The starting design is a helical minibinder of 81 residues, modelled against an ArnR1-like winged helix-turn-helix protein from the Asgard group.

Target: MPAGNRTRYDIYADVISVLQFYGEAGISQIARRANLPIDRAKGIIHFMLSRGLMIKYENPKKRPVVIYSCTTRGYQYLELYKQLSHMVVEITEDEMEFGIDFKIEGI

Starting binder: SEERRERRIERLVRIFKIAADIAEENGDEETAQELRELAEEFEREAREGKSISSIARKAIKYMFNLFMEYPEEFIEFLESQ

The binder's helix 1 lies against target Met87 and Ile91, and the loop before helix 3 meets target Glu95. Helix 3 follows a hydrophobic surface, placing Phe64, Phe67 and Met68 among target residues that include Tyr9, Tyr77, Leu80 and Leu84. Helix 4 reaches target Arg73 and Gln76. All structures here are computed, and every verdict rests on a predicted interface rather than a measured affinity.

## Candidate 1

Problem: How does the starting design respond to Glu2 to Asp, Arg5 to Ala, Arg57 to Gly and Ile60 to Val?

Solution: Predicted binding is much weaker. In helix 1, Ala5 gives up arginine's packing on target Phe98, and Asp2 sits near the like-charged target Asp101. In helix 3, positions 57 and 60 both lose target Val88, and glycine may also loosen the helix. No single substitution can be blamed.

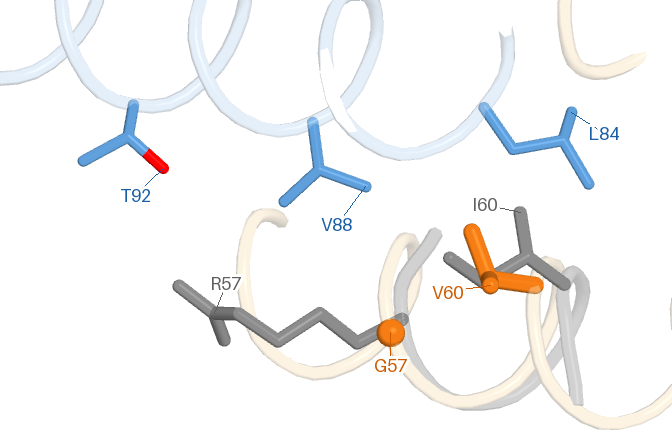
Ile60 to Val and Arg57 to Gly near target Leu84, Val88 and Thr92, with old side chains gray, new ones orange and target residues blue. Throughout, dashed lines are the polar contacts of just the one model drawn; the description keeps to bonds found in a majority of the models.

## Candidate 2

Problem: What comes of Arg5 to His, Phe42 to Asp, Arg57 to Trp and Glu69 to Trp?

Solution: The set is expected to reduce affinity sharply. His5 loses target Phe98, Trp57 trades target Val88 for Thr7, and Trp69 replaces a salt bridge to target Arg51 with packing on Arg51 and Phe47. Phe42, in helix 2, hardly meets the target, so a charge there may instead disturb the binder's fold.

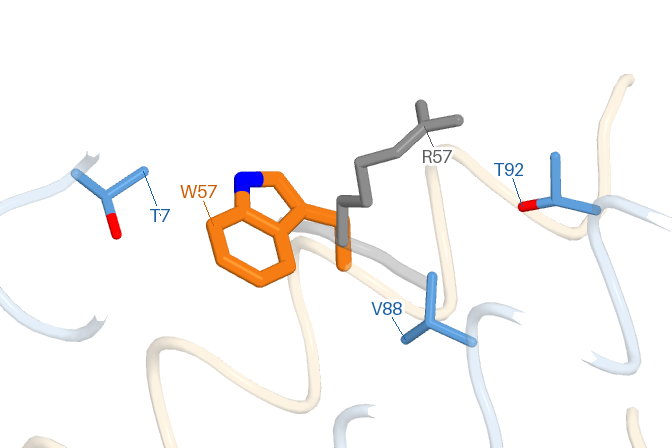
Arg57 to Trp, with target Thr7, Val88 and Thr92.

## Candidate 3

Problem: What happens with Arg8 to Leu, Ser51 to Lys, Ser53 to Arg and Asn65 to Asp?

Solution: This is a predicted gain. Leu8 exchanges salt bridges to target Glu90 and Asp94 for packing on Met87, Glu90 and Ile91, a largely nonpolar patch that plausibly suits leucine. Lys51 rests on target Glu95 and Arg53 hydrogen-bonds to target Thr92, where both serines bonded to Glu95. Asp65 forms a salt bridge with target Arg8 and a hydrogen bond with target Tyr9, which asparagine only grazed. The credit is shared, and all four substitutions enter the running best.

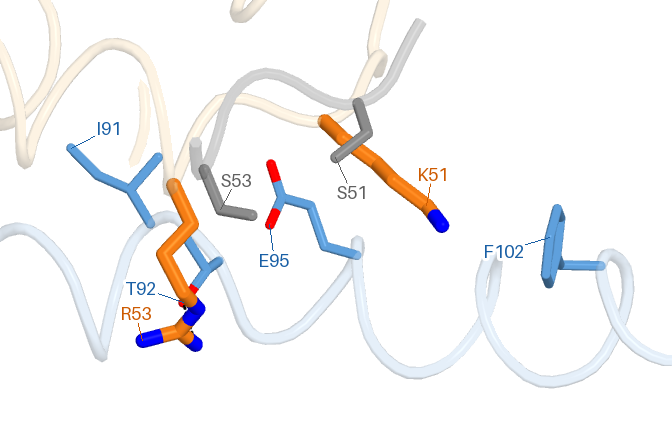
Ser53 to Arg and Ser51 to Lys, with target Ile91, Thr92, Glu95 and Phe102.

## Candidate 4

Problem: Does Gln81 to Asn, at the binder's C terminus, matter?

Solution: The prediction is essentially unchanged, and Gln81 stays. Neither amide holds a steady contact with the target. Elsewhere, binder Glu69 loses its salt bridge to target Arg51, which suggests that this pairing is dispensable.

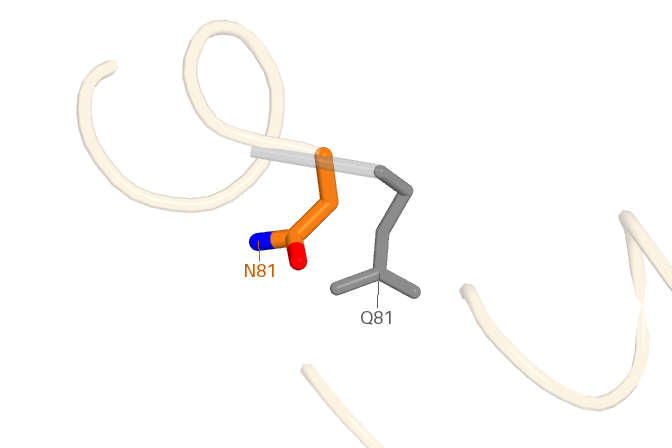
Gln81 to Asn, with no target residue near enough to draw.

## Candidate 5

Problem: What is the effect of Gly49 to Ala, in the loop before helix 3?

Solution: It underperforms badly in silico. Neither residue steadily touches the target, so the contacts offer no explanation. Glycine may allow a backbone turn that alanine strains.

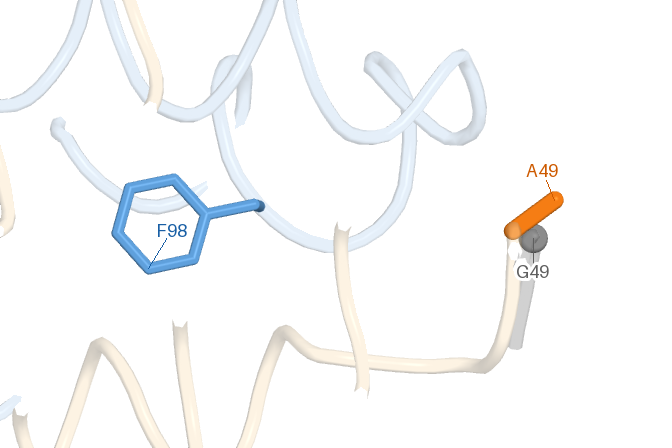
Gly49 to Ala, with target Phe98.

## Candidate 6

Problem: How does Arg53 to Thr, at the start of helix 3, compare?

Solution: Predicted binding is about level, so Arg53 remains. Threonine gives up the packing and hydrogen bond with target Thr92 but bonds to target Glu95, while binder Arg57 regains target Val88. A short polar residue appears to serve as well as a long one.

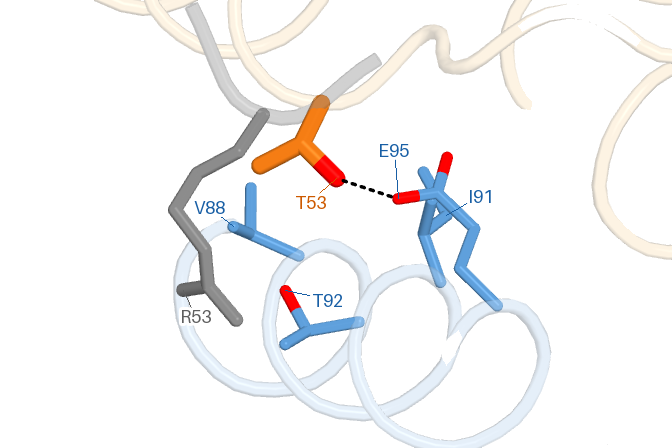
Arg53 to Thr, with target Val88, Ile91, Thr92 and Glu95.

## Candidate 7

Problem: What follows from Lys51 to Ser, Ile52 to Val, Arg57 to Leu and Lys61 to Gly?

Solution: There is no clear predicted change, and none is kept. Ser51 and the Val52 backbone hydrogen-bond to target Glu95, replacing packing on target Glu95, Ile91 and Thr92. Leu57 settles on target Val88, while Gly61 surrenders packing on target Thr7 and Tyr9. Gains and losses may cancel.

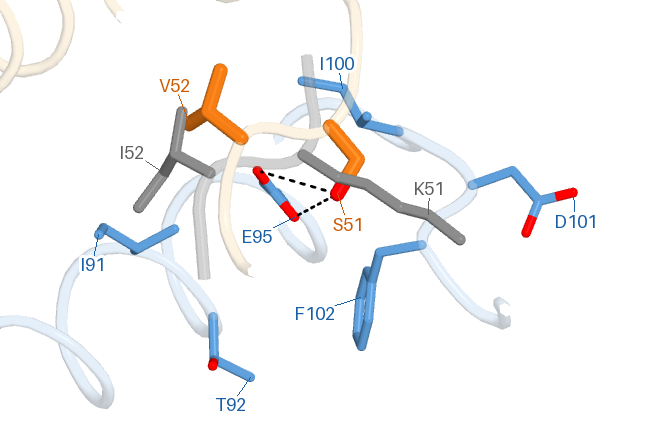
Lys51 to Ser and Ile52 to Val, with target residues including Ile91, Thr92 and Glu95.

## Candidate 8

Problem: How do Arg4 to Asn, Lys50 to Gly, Glu69 to Gln and Pro71 to Leu fare together?

Solution: They bring a large predicted loss. Asn4 keeps only a hydrogen bond to target Glu90 in place of a salt bridge, and neutral Gln69 loses target Arg51. Leu71, in helix 4, adds target Gln76 to its packing on Arg73, while position 50 still only brushes target Glu95. Both lost salt bridges also vanish harmlessly in earlier candidates, so altered backbone preferences at 50 and 71 may contribute.

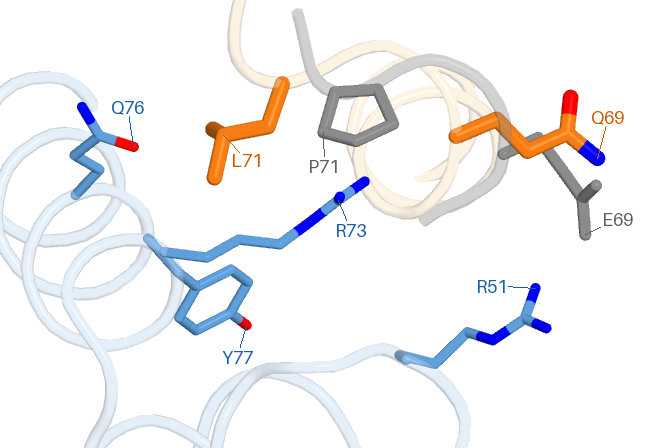
Pro71 to Leu and Glu69 to Gln, with target Arg51, Arg73, Gln76 and Tyr77.

## Candidate 9

Problem: What do Arg4 to Ser, Arg5 to Phe, Asp65 to Phe and Ile75 to Leu do?

Solution: Modelled affinity falls steeply. Phe5 packs on target Ile91, Glu95, Phe98 and Ile100, but forfeits arginine's bonds to target Asp94 and the Ile91 backbone. Ser4 loses target Glu90, and Phe65 cannot reproduce aspartate's bonds to target Arg8 and Tyr9. Leu75 preserves packing on target Gln76. The added nonpolar contact seems not to repay the polar losses.

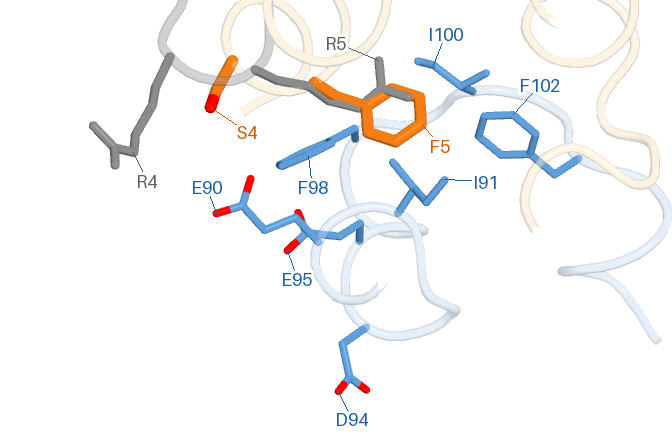
Arg5 to Phe and Arg4 to Ser, with target residues including Glu90, Ile91, Asp94 and Phe98.

## Candidate 10

Problem: What is the result of Arg53 to Met, Arg57 to Tyr, Phe64 to Val and Phe67 to Leu, all in helix 3?

Solution: Predicted binding is far weaker, and the complex cannot be placed reliably. In the running best, Phe64 nestles among target Tyr9, Tyr77, Leu80, Tyr81 and Leu84, and Phe67 lies on target Arg73 and Tyr77. Smaller side chains probably underfill this surface, though Met53 also removes the group that hydrogen-bonds to target Thr92, and Tyr57 cannot keep arginine's salt bridge.

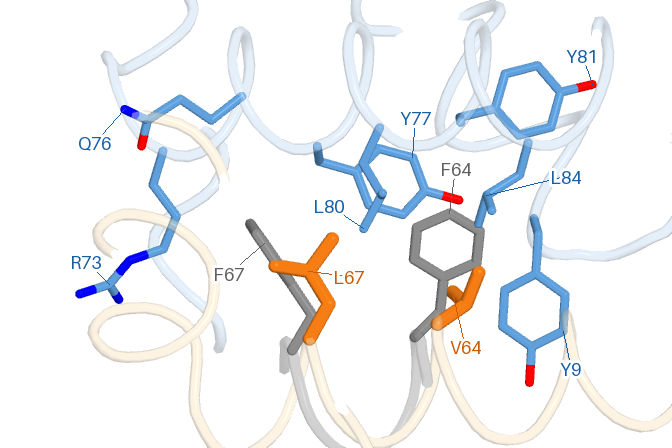
Phe64 to Val and Phe67 to Leu, with target residues including Tyr9, Tyr77, Leu80 and Leu84.

## Candidate 11

Problem: Where do Arg4 to Lys, Arg53 to Gln, Asp65 to Ser and Phe74 to Gly lead?

Solution: The candidate underperforms by a wide margin in silico, and the binder shifts position. Gln53 still hydrogen-bonds to target Thr92, and Ser65 to target Tyr9, but the salt bridges from positions 4 and 65 to target Glu90 and Arg8 disappear. Gly74 abandons target Leu80 and may destabilize helix 4.

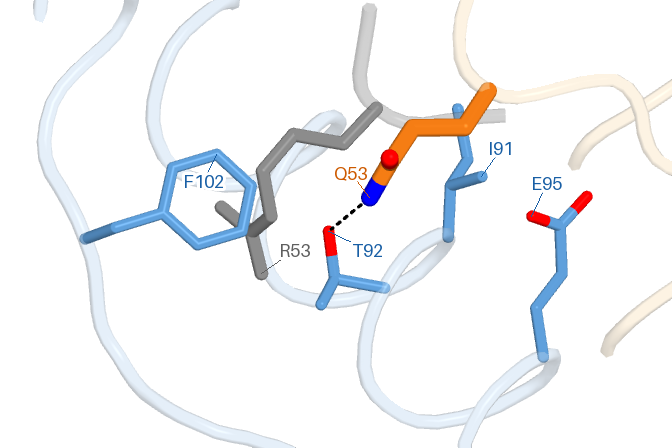
Arg53 to Gln, with target Ile91, Thr92, Glu95 and Phe102.

## Candidate 12

Problem: What does the loop substitution Lys50 to Glu change?

Solution: It is expected to reduce affinity greatly. Lysine only skims target Glu95 and glutamate makes no steady contact, so direct contacts explain little. Losing a positive charge near this acidic stretch of the target may be costly, which would also fit the glycine in candidate 8.

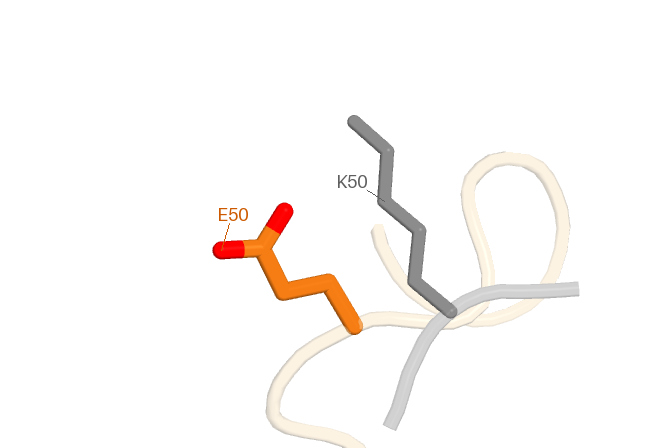
Lys50 to Glu, with no target residue within drawing range.

## Candidate 13

Problem: How does helix 1 take Arg11 to Pro?

Solution: The outcome is a predicted loss. Arginine's long side chain packs on target Met87, whereas proline makes no lasting contact. Proline also lacks the backbone NH that a helix uses, and the resulting distortion may explain why binder Arg5 and Ile9 lose their contacts with target Ile91.

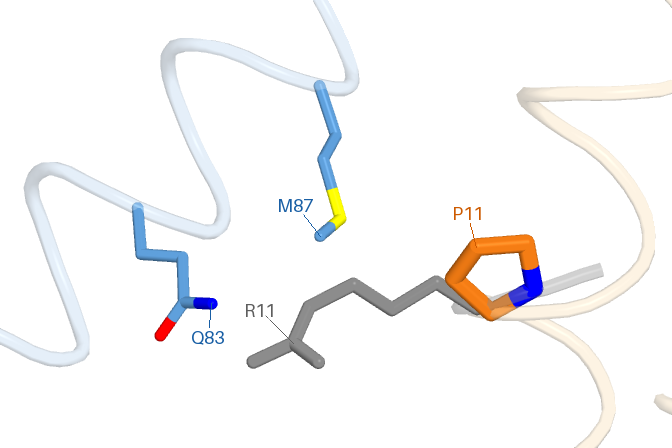
Arg11 to Pro, with target Gln83 and Met87.

## Candidate 14

Problem: What happens under Leu12 to Phe, Phe42 to Tyr, Ala56 to Gly and Glu72 to Met?

Solution: Computed binding is much weaker, with no trustworthy pose. Beforehand, Leu12 fits against target Met87 and Ile91, Ala56 touches target Val88, and Glu72 pairs with target Arg73, while Phe42 is marginal to the interface. Crowding at 12, a gap at 56 and the lost charge at 72 are all possible causes.

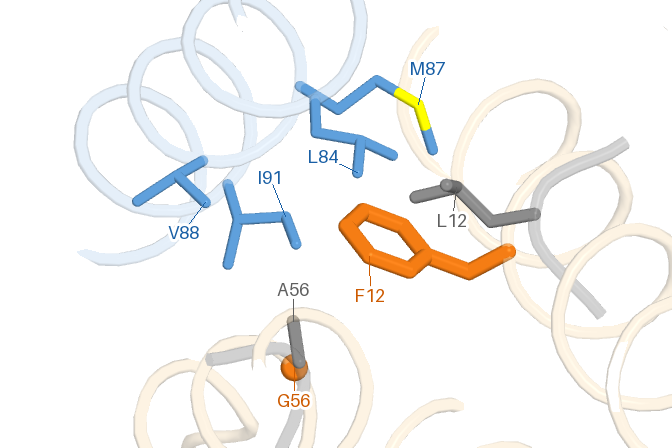
Leu12 to Phe and Ala56 to Gly, with target Leu84, Met87, Val88 and Ile91.

## Candidate 15

Problem: What does Ile60 to Val do by itself in helix 3?

Solution: It outperforms the running best in silico and is carried forward. Valine keeps target Leu84 and adds target Ile107, while binder Arg57 gains a hydrogen bond to the backbone of target Glu105. The smaller side chain may make room for the target's C-terminal tail. Candidate 1's predicted loss therefore probably reflects its other substitutions or its different background.

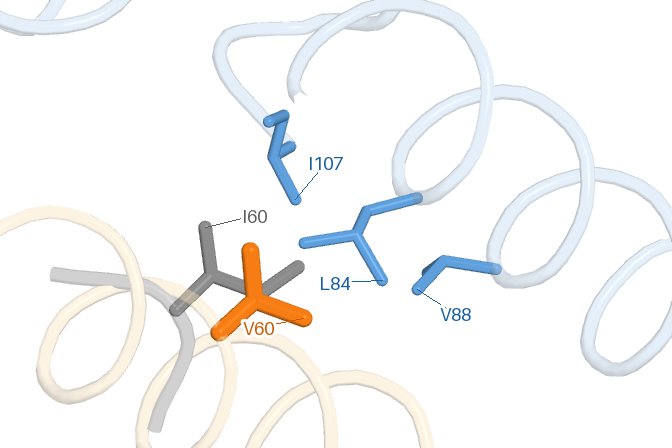
Ile60 to Val, with target Leu84, Val88 and Ile107.

## Candidate 16

Problem: What is the effect of Phe67 to Arg in helix 3?

Solution: A large predicted loss follows, and no dependable pose emerges. The ring packs on target Arg73, Gln76, Tyr77 and Leu80. Arginine would put a flexible, charged group on that surface beside the positive Arg73. This position seems to need nonpolar bulk, consistent with the smaller leucine in candidate 10.

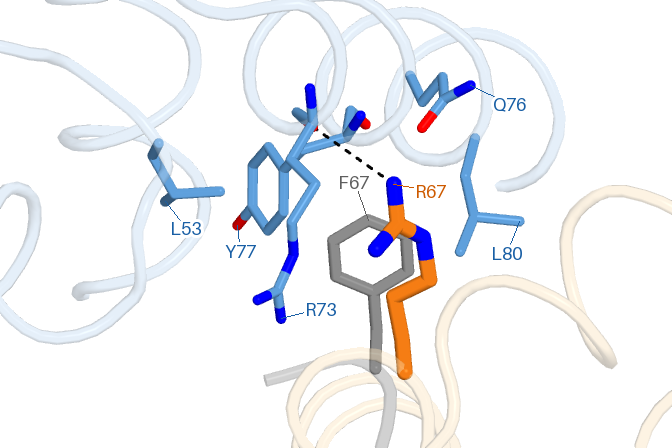
Phe67 to Arg, with target Leu53, Arg73, Gln76, Tyr77 and Leu80.

## Candidate 17

Problem: How do Ile52 to Val, Arg53 to Ser, Lys61 to Gln and Phe77 to Lys compare?

Solution: Predicted binding holds about steady, and the running best stands. Val52 loses packing on target Ile91 and Thr92 but keeps its backbone bond to target Glu95. Ser53 still touches target Thr92, Gln61 still lies on target Tyr9, and position 77 makes no steady contact either way. These positions appear tolerant.

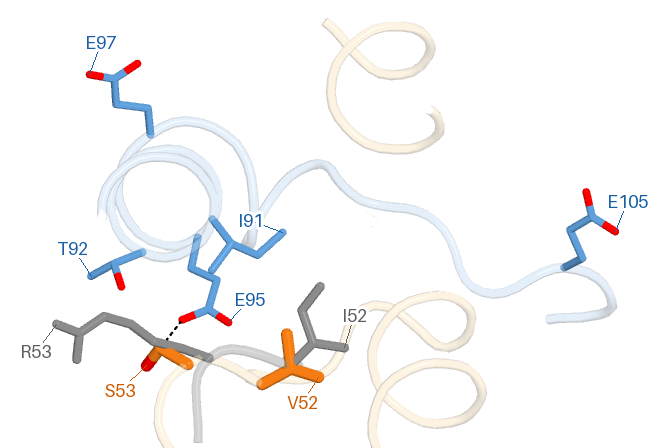
Arg53 to Ser and Ile52 to Val, with target residues including Ile91, Thr92 and Glu95.

## What the predictions favor

The overall best is candidate 15, which combines Arg8 to Leu, Ser51 to Lys, Ser53 to Arg, Ile60 to Val and Asn65 to Asp. Its interface is confidently modelled, and it outperforms the start in silico.

Final binder: SEERRERLIERLVRIFKIAADIAEENGDEETAQELRELAEEFEREAREGKKIRSIARKAVKYMFDLFMEYPEEFIEFLESQ

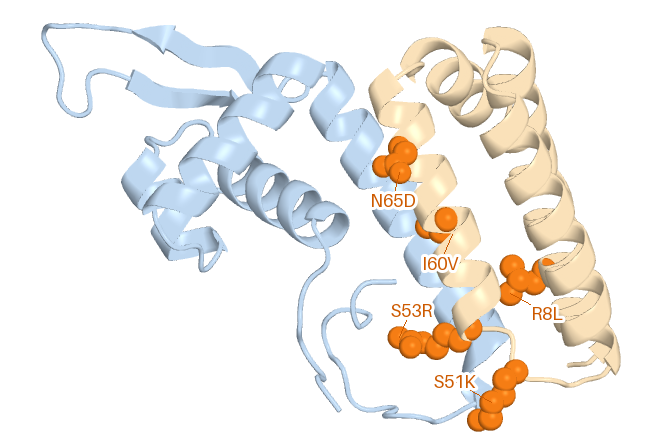
The final complex, with the target pale blue, the binder pale orange and side chains differing from the start as orange spheres.

The predictions favor a nonpolar core: binder Phe64, Phe67 and Met68 on the surface around target Tyr77, leucines at 8 and 12 on target Met87 and Ile91, and a compact valine at 60 beside target Leu84 and Ile107. Of these, only 60 and 67 are tested alone. At the rim, they favor an acid at binder position 65 facing target Arg8, and arginines at 4 and 5 near the target's acidic stretch, though that evidence comes from combined substitutions. Binder positions 51, 52, 53 and 61 allow some variety.

The models argue against a positive charge at binder position 67, proline within helix 1 and, more tentatively, shrinking the central aromatics. They also favor keeping binder Gly49 and Lys50, where single substitutions bring large predicted losses despite almost no contact with the target.